# Substitutions in a minibinder against a DUF4352 domain-containing protein

The target was a DUF4352 domain-containing protein from Thermodesulfobacteriota.

Target sequence: MGYIYYCVWKSWWSDRLSDNKFLNKKPDAKFLFIKISVKNEASKARVIPPFKLIDQSGAEYDIYYGGWAVSGSIGVIENLNPQVKKEGFLVFDVPPHNQYFLNVSGGYWSSEIALIRLSPKG

Starting binder sequence: MSEEERLEELAERAREALKRGEEVPVALILPDGSERAFVLRARVDEDGEPVAEVSIVSFDKKSSGKRRYTVEVELPNGSEIVLIFSD

Computed backbone of the complex, before any changes:
Amino acid sequence: MGYIYYCVWKSWWSDRLSDNKFLNKKPDAKFLFIKISVKNEASKARVIPPFKLIDQSGAEYDIYYGGWAVSGSIGVIENLNPQVKKEGFLVFDVPPHNQYFLNVSGGYWSSEIALIRLSPKG
Amino acid sequence: MSEEERLEELAERAREALKRGEEVPVALILPDGSERAFVLRARVDEDGEPVAEVSIVSFDKKSSGKRRYTVEVELPNGSEIVLIFSD
């Protein structure tokens, strides 16, 4: 038995994807950025399930795929070896007036979930 | 004591410990003897802003769930973390 560690450092709204004008795509609604750390504190490698947002009505939102163009973004974590920590940004394209929870879990084999309420700046 | 009352008591103890800045293990031993666990911490970032840390138990074997349990824990900054279990 082991753990998967999550830390949500901060979150914020943005109308733009990046400072690089060549990568600066427009959102359908608004970009929500989340800085997060993930660490495998188990003794075997883990696949981290894709991150999702859940709003106050129960609606689910997948990560924004265009976010791969952002330096330091976290995509799919297919194989996180023991004691390896990954830190970076998640990007979502979501309506800005809802309350959002980030869904994090104990991994592929586990049913334990935490919903972390976000307090985005901006 | 009902399971609901036990879970509420757990949430209240976690809230109080987090307010004191303590690391909070959240564990529930289910009737089948399995243990489902979270570890919660309230910490402060470089800018003095409160952040939440959560460690979630991770199994290397598939586990079957029959019932869903939910515990809500208020963080010191007034925000919230919802813990969800299945057995």

All structures and binding effects described here were computed rather than measured, and may be mistaken.

Design 1. The binder received S55G and K61R. S55, in its third strand, had packed against target Y3, while loop residue K61 had grazed target W109. Versus the starting design, the pair was predicted to bind far better, and both substitutions were kept. Neither new residue made much contact, but binder A37, V39 and R41 now engaged target Y3 and Y5, with R41 replacing binder E53 as the hydrogen-bond partner of Y5. Removing the serine side chain may have let the second strand approach these tyrosines, although the substitutions were not tested separately.

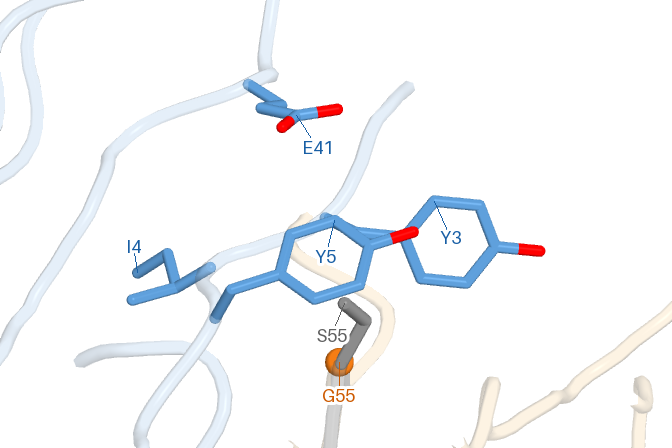
S55G near target Y3, I4, Y5 and E41, with the old side chain in gray, the new one in orange and target residues in blue. Each close-up shows one of several predicted models, with close polar atoms joined by dashes; the text goes by what most predictions agree on, which may be fewer bonds.

Design 2. F59D replaced a binder loop residue that had rested on target M1 and S110. In this variant, the predicted interaction was strengthened, and F59D was carried forward. D59 itself made little contact, but binder D60 switched its salt bridge from target K44 to R46, and binder R61 formed one with target E112. A small acidic residue probably suited this charged neighborhood and helped the loop align its ion pairs.

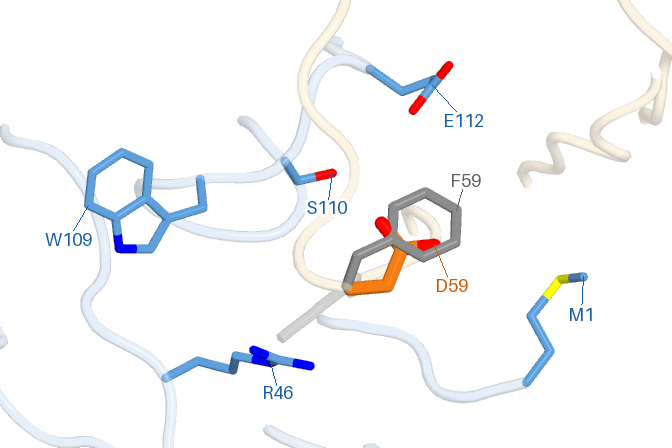
F59D with target M1, R46, W109, S110 and E112.

Design 3. E35K and V54S altered the binder's second and third strands. E35 had only brushed target M1, whereas V54 had formed a backbone hydrogen bond with target Y6 and packed against A114 and I116. Relative to the best design so far, the pair made the predicted interaction much weaker. No reliable bound arrangement emerged. Placing a polar serine on a hydrophobic patch was a plausible cause, but the charge reversal could also have contributed.

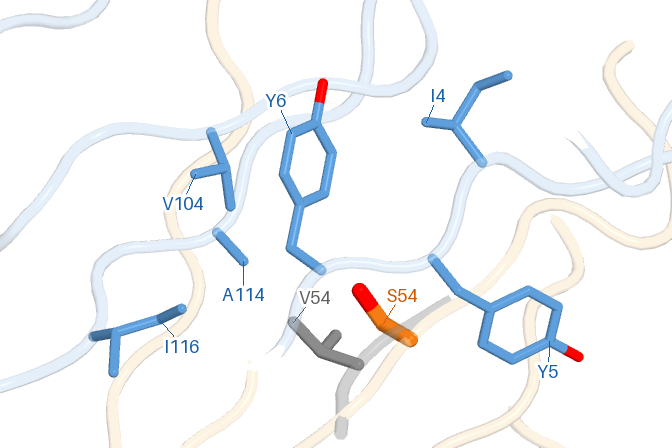
V54S overlaid on the earlier design's pose, with target I4, Y5, Y6, V104, A114 and I116.

Design 4. E53L and F85T were combined. Binder E53, in the third strand, had lain against target Y5 and C7, and F85, in the fifth, had skimmed target E112. With both included, the binder was expected to fall far short of the best design so far. L53 retained the glutamate's contacts, T85 had no stable partner, and binder F38 lost its packing on target I113. The smaller threonine may have left nearby binder residues less supported, though neither substitution was isolated.

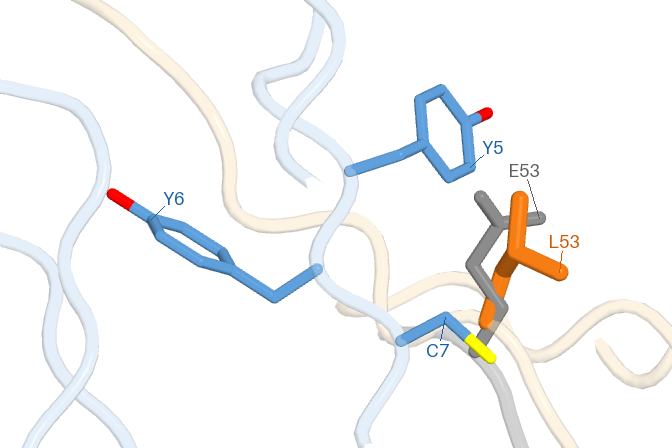
E53L with target Y5, Y6 and C7.

Design 5. E46F replaced a binder loop glutamate that had formed a salt bridge with target K10. Versus the best design so far, it was predicted to bind about equally well and was not kept. F46 made no lasting contact with the target. The lost ion pair apparently contributed little, as is common where water competes for charged groups.

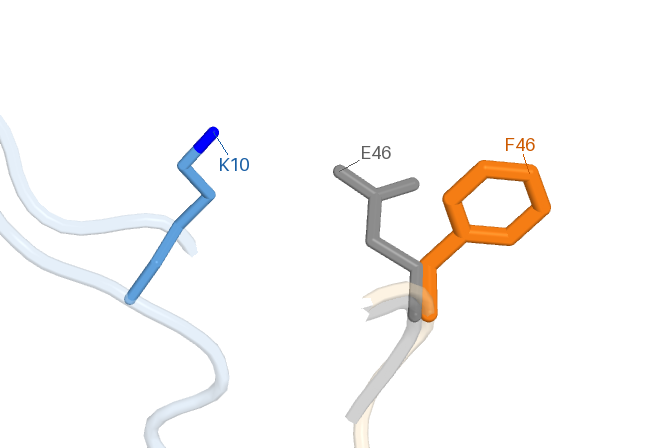
E46F with target K10.

Design 6. S86Q lengthened a side chain in the binder's fifth strand that had hydrogen-bonded to the backbone of target S111. In this variant, the modelled interaction was preserved, and the substitution was not adopted. Q86 only grazed target S111 and E112, suggesting that the serine's hydrogen bond was dispensable.

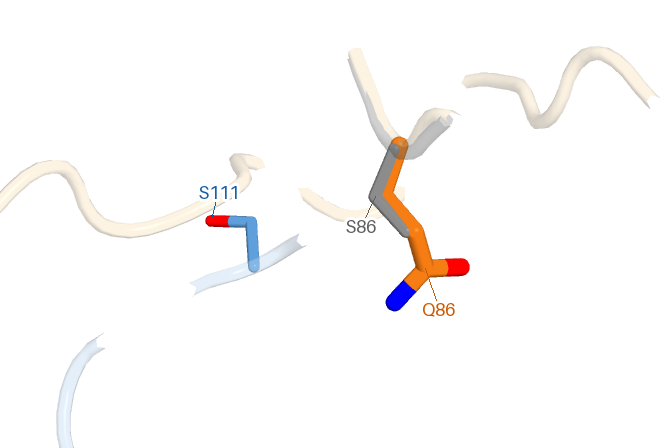
S86Q with target S111.

Design 7. D45L was paired with S86Y. Binder D45, in the second strand, had lightly touched target W9, and S86 had bonded to target S111. Relative to the best design so far, the pair made the computed interaction much weaker. L45 packed on W9, but Y86 scarcely reached S111, and the salt bridges from binder E46 to target K10 and binder R61 to target E112 disappeared. Disturbances at both sites may have outweighed the added hydrophobic contact.

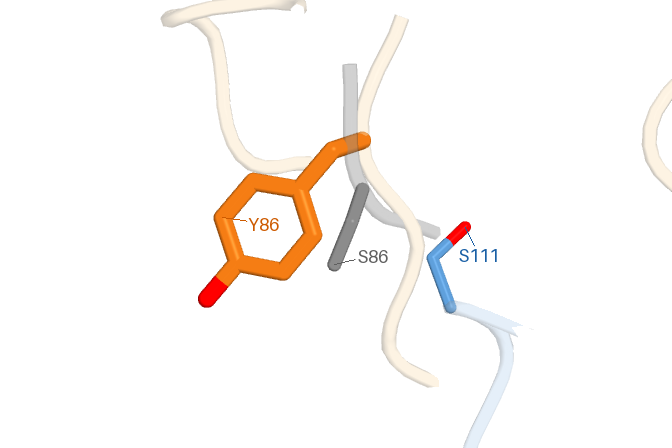
S86Y with target S111.

Design 8. E80T changed a fifth-strand binder residue that had packed on target F101 and R117 and paired with the R117 backbone. With E80T included, the binder was expected to track the best design so far closely, and E80 was retained. T80 lost the packing but kept the backbone hydrogen bond. Strand pairing therefore seemed to matter more here than side-chain length or charge.

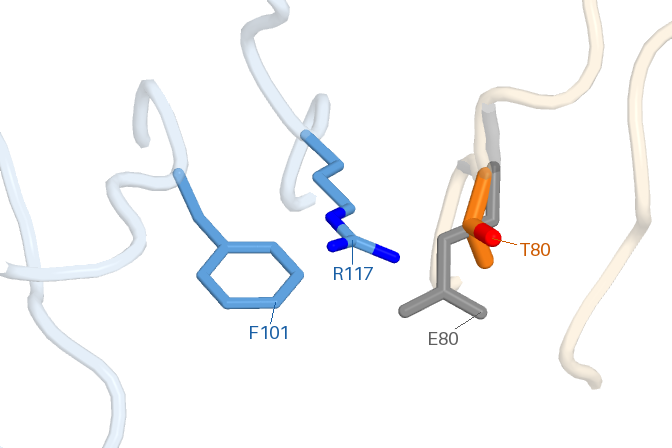
E80T with target F101 and R117.

Design 9. I56H altered a third-strand binder residue that had paired with the backbone of target I4 and nestled among Y6, V104, S105, G106 and E112. Versus the best design so far, it was predicted to bind worse. H56 kept the pairing and added hydrogen bonds to the target backbone at G106 and E112, but lost contact with Y6 and V104. The new bonds probably did not repay the cost of putting a polar ring in a partly hydrophobic pocket.

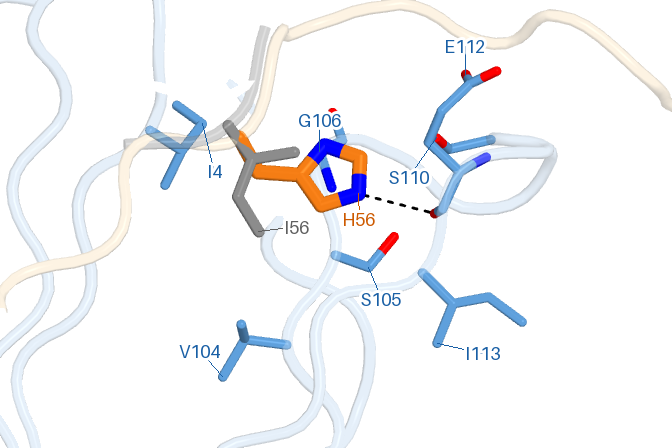
I56H with target I4, V104, S105, G106, S110, E112 and I113.

Design 10. V54L and I84M changed the binder's third and fifth strands. V54 had paired with target Y6 and packed on A114 and I116, while I84 had paired with target I113 and packed on I113 and L115. In this variant, the predicted interaction was greatly weakened. L54 kept only its backbone bond, and M84 only its packing on L115. Both original residues were beta-branched, a shape that favors strands, so either replacement may have loosened the fit despite remaining hydrophobic.

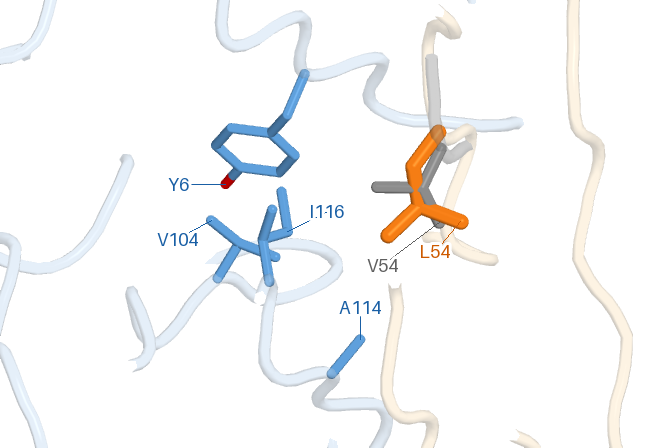
V54L with target Y6, V104, A114 and I116.

Design 11. F38V shortened a side chain in the binder's second strand that had packed against target E112 and I113. Relative to the best design so far, it made the modelled interaction much weaker. V38 had no consistent target contact, and binder A37 and V57 lost their packing on target Y3 and E112, respectively. Valine was probably too small to fill the space left by the ring.

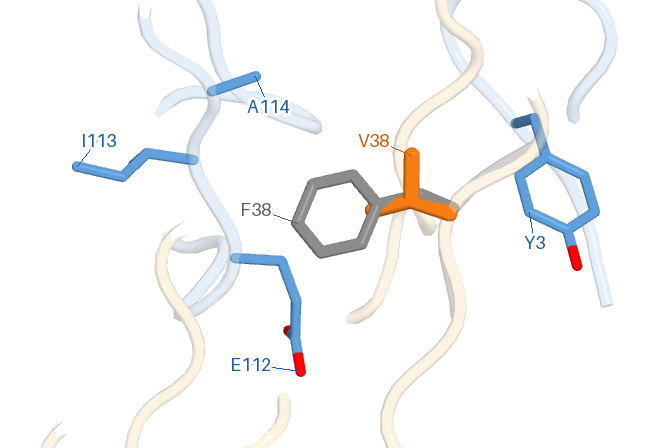
F38V with target Y3, E112, I113 and A114.

Design 12. F38I put a somewhat longer aliphatic residue in place of the same binder ring, which had covered target E112 and I113. With F38I included, the binder was expected to underperform the best design so far by a wide margin. I38 merely brushed target A114, and binder R41 lost its hydrogen bond to target Y5. Together with F38V, this suggested that the site needed phenylalanine's reach or flat shape as well as its hydrophobicity.

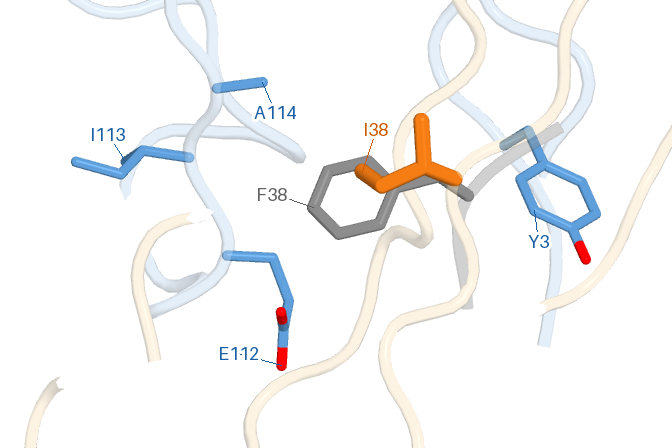
F38I with target Y3, E112, I113 and A114.

Design 13. I56V trimmed one carbon from the binder residue seated among target Y6, V104, S105, G106 and E112. Versus the best design so far, it was predicted to bind about as well, and I56 stayed. V56 lost contact with V104 but kept the other packing and the backbone bond to target I4. Unlike histidine, valine remained nonpolar and still reached Y6, which may explain why it was tolerated.

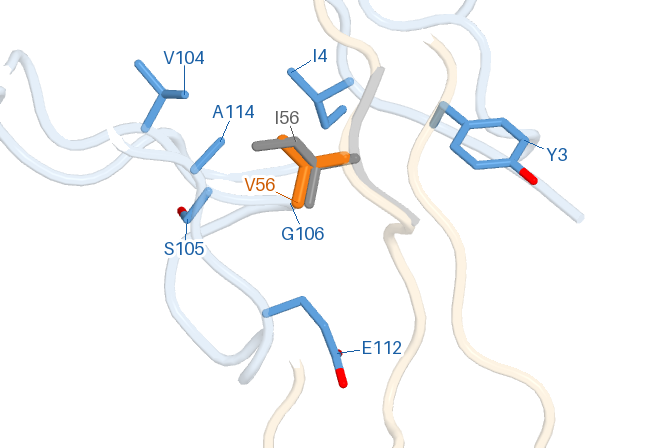
I56V with target Y3, I4, V104, S105, G106, E112 and A114.

Design 14. D59I replaced the binder loop aspartate that had lightly touched target R46, W109 and S110. In this variant, the computed interaction was greatly weakened. I59 only grazed target M1, binder R36 lost its salt bridge to target E112, and binder S58 lost its packing on target G106. Aspartate thus appeared to act through its charge or the loop's shape, despite making little direct contact.

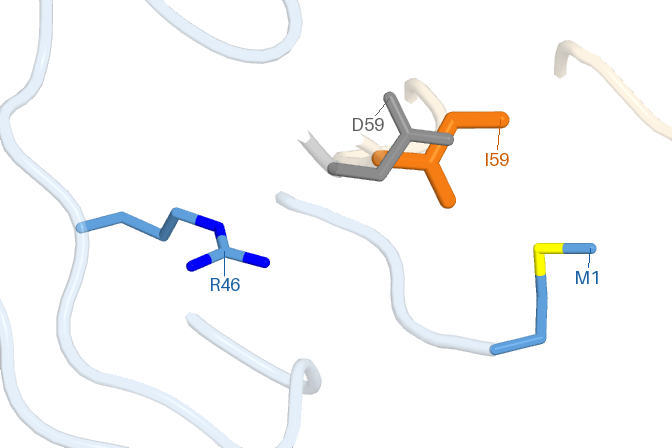
D59I with target M1 and R46.

Design 15. D47V and I81V were introduced together. Binder loop residue D47 had formed a salt bridge with target K121, and fifth-strand I81 had packed on target I116. Relative to the best design so far, the pair made the predicted interaction neither stronger nor weaker, and neither was kept. V47 had no stable partner, while V81 still reached I116. The salt bridge seemed expendable, and the shorter branched side chain adequate.

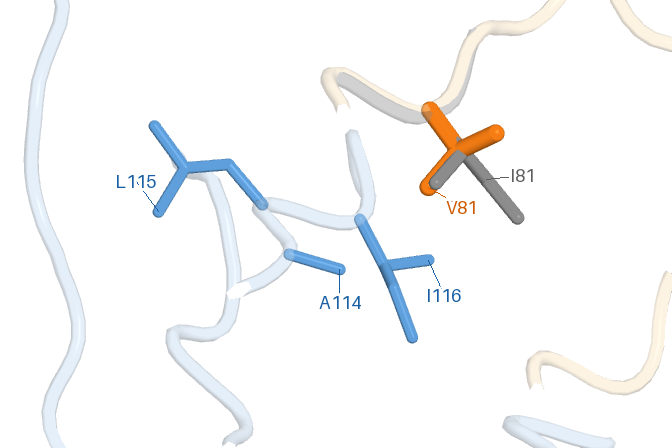
I81V with target A114, L115 and I116.

Design 16. D45H was combined with A52V. Binder D45 had grazed target W9, and third-strand A52 had grazed target Y6 and C7. With both included, the binder was expected to roughly match the best design so far, which remained unchanged. H45 packed on target W9 and K10, V52 added no firm contact, and binder E46 lost its salt bridge to K10. These changes may have been minor or may have offset each other.

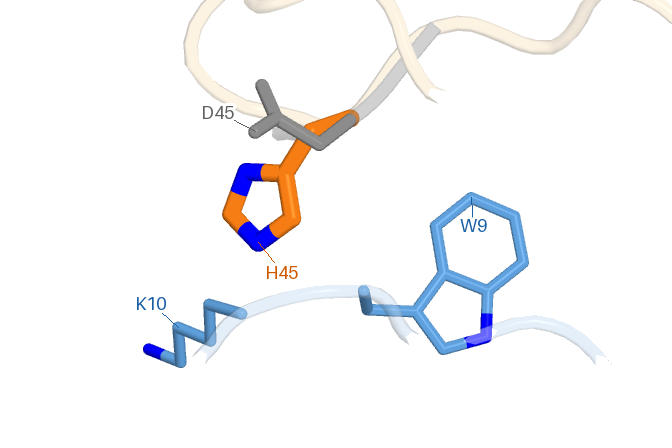
D45H with target W9 and K10.

Design 17. K62W was paired with S86Y. Binder loop residue K62 had lacked a regular target partner, and S86 had hydrogen-bonded to target S111. Versus the best design so far, the pair was predicted to bind worse. W62 also found no partner, and Y86 packed on S111 without the hydrogen bond. Because S86Q had lost that bond harmlessly, the contacts did not explain the decline. Aromatic bulk at position 86 was a possible cause, but S86Y was never tested alone.

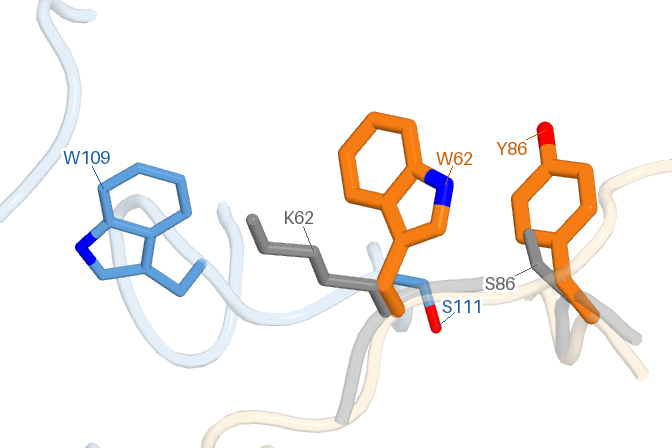
S86Y and K62W with target W109 and S111.

Design 18. D59P replaced the binder aspartate that had skirted target R46, W109 and S110. In this variant, the predicted interaction was greatly weakened. P59 packed on W109 and S110, and binder S63 gained hydrogen bonds to the target backbone, yet the salt bridge from binder R61 to target E112 was lost. Proline removed the charge and restricted the backbone, probably reshaping the loop at a cost that the extra contacts did not cover.

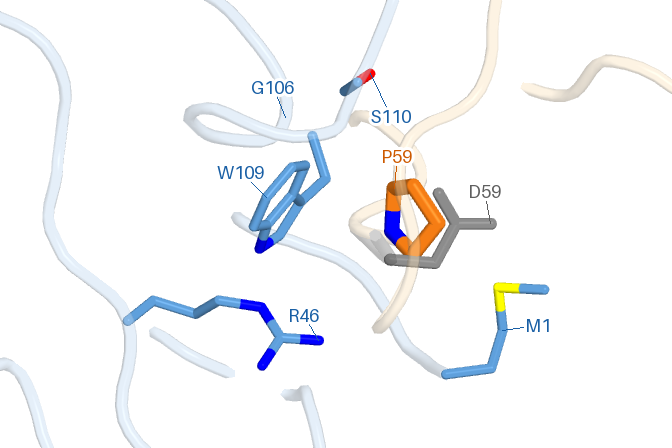
D59P with target M1, R46, G106, W109 and S110.

Design 2, carrying S55G, F59D and K61R, was the best overall. Its modelled interface was confident, and it was predicted to bind far better than the starting design.

Final binder sequence: MSEEERLEELAERAREALKRGEEVPVALILPDGSERAFVLRARVDEDGEPVAEVGIVSDDRKSSGKRRYTVEVELPNGSEIVLIFSD

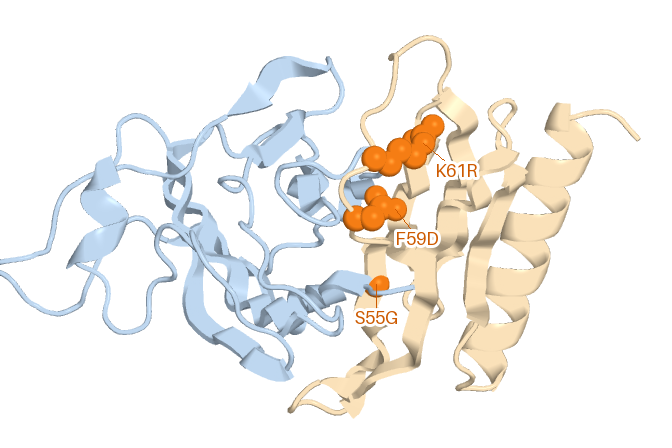
The final complex, with the target in pale blue, the binder in pale orange and side chains that differ from the start as orange spheres.

The predictions favored a binder that paired with two target segments: V54, I56 and S58 along target Y6, I4 and G2, and E80, V82 and I84 along target R117, L115 and I113. Side-chain preferences were clearest for phenylalanine at binder position 38, against target E112 and I113, for isoleucine or valine at 56, and for aspartate at 59, in a loop whose D60 and R61 formed salt bridges with target R46 and E112. G55, R61, V54 and I84 also appeared worth retaining, although their evidence came only from paired substitutions.

Binder positions 46, 47, 80 and 81 tolerated the replacements tried, as did 86 with glutamine. The predictions argued against smaller aliphatic residues at 38, histidine at 56, hydrophobic residues or proline at 59 and, less certainly, tyrosine at 86. Overall, they favored preserving strand pairing, close hydrophobic fit and the charged loop over simply adding contacts.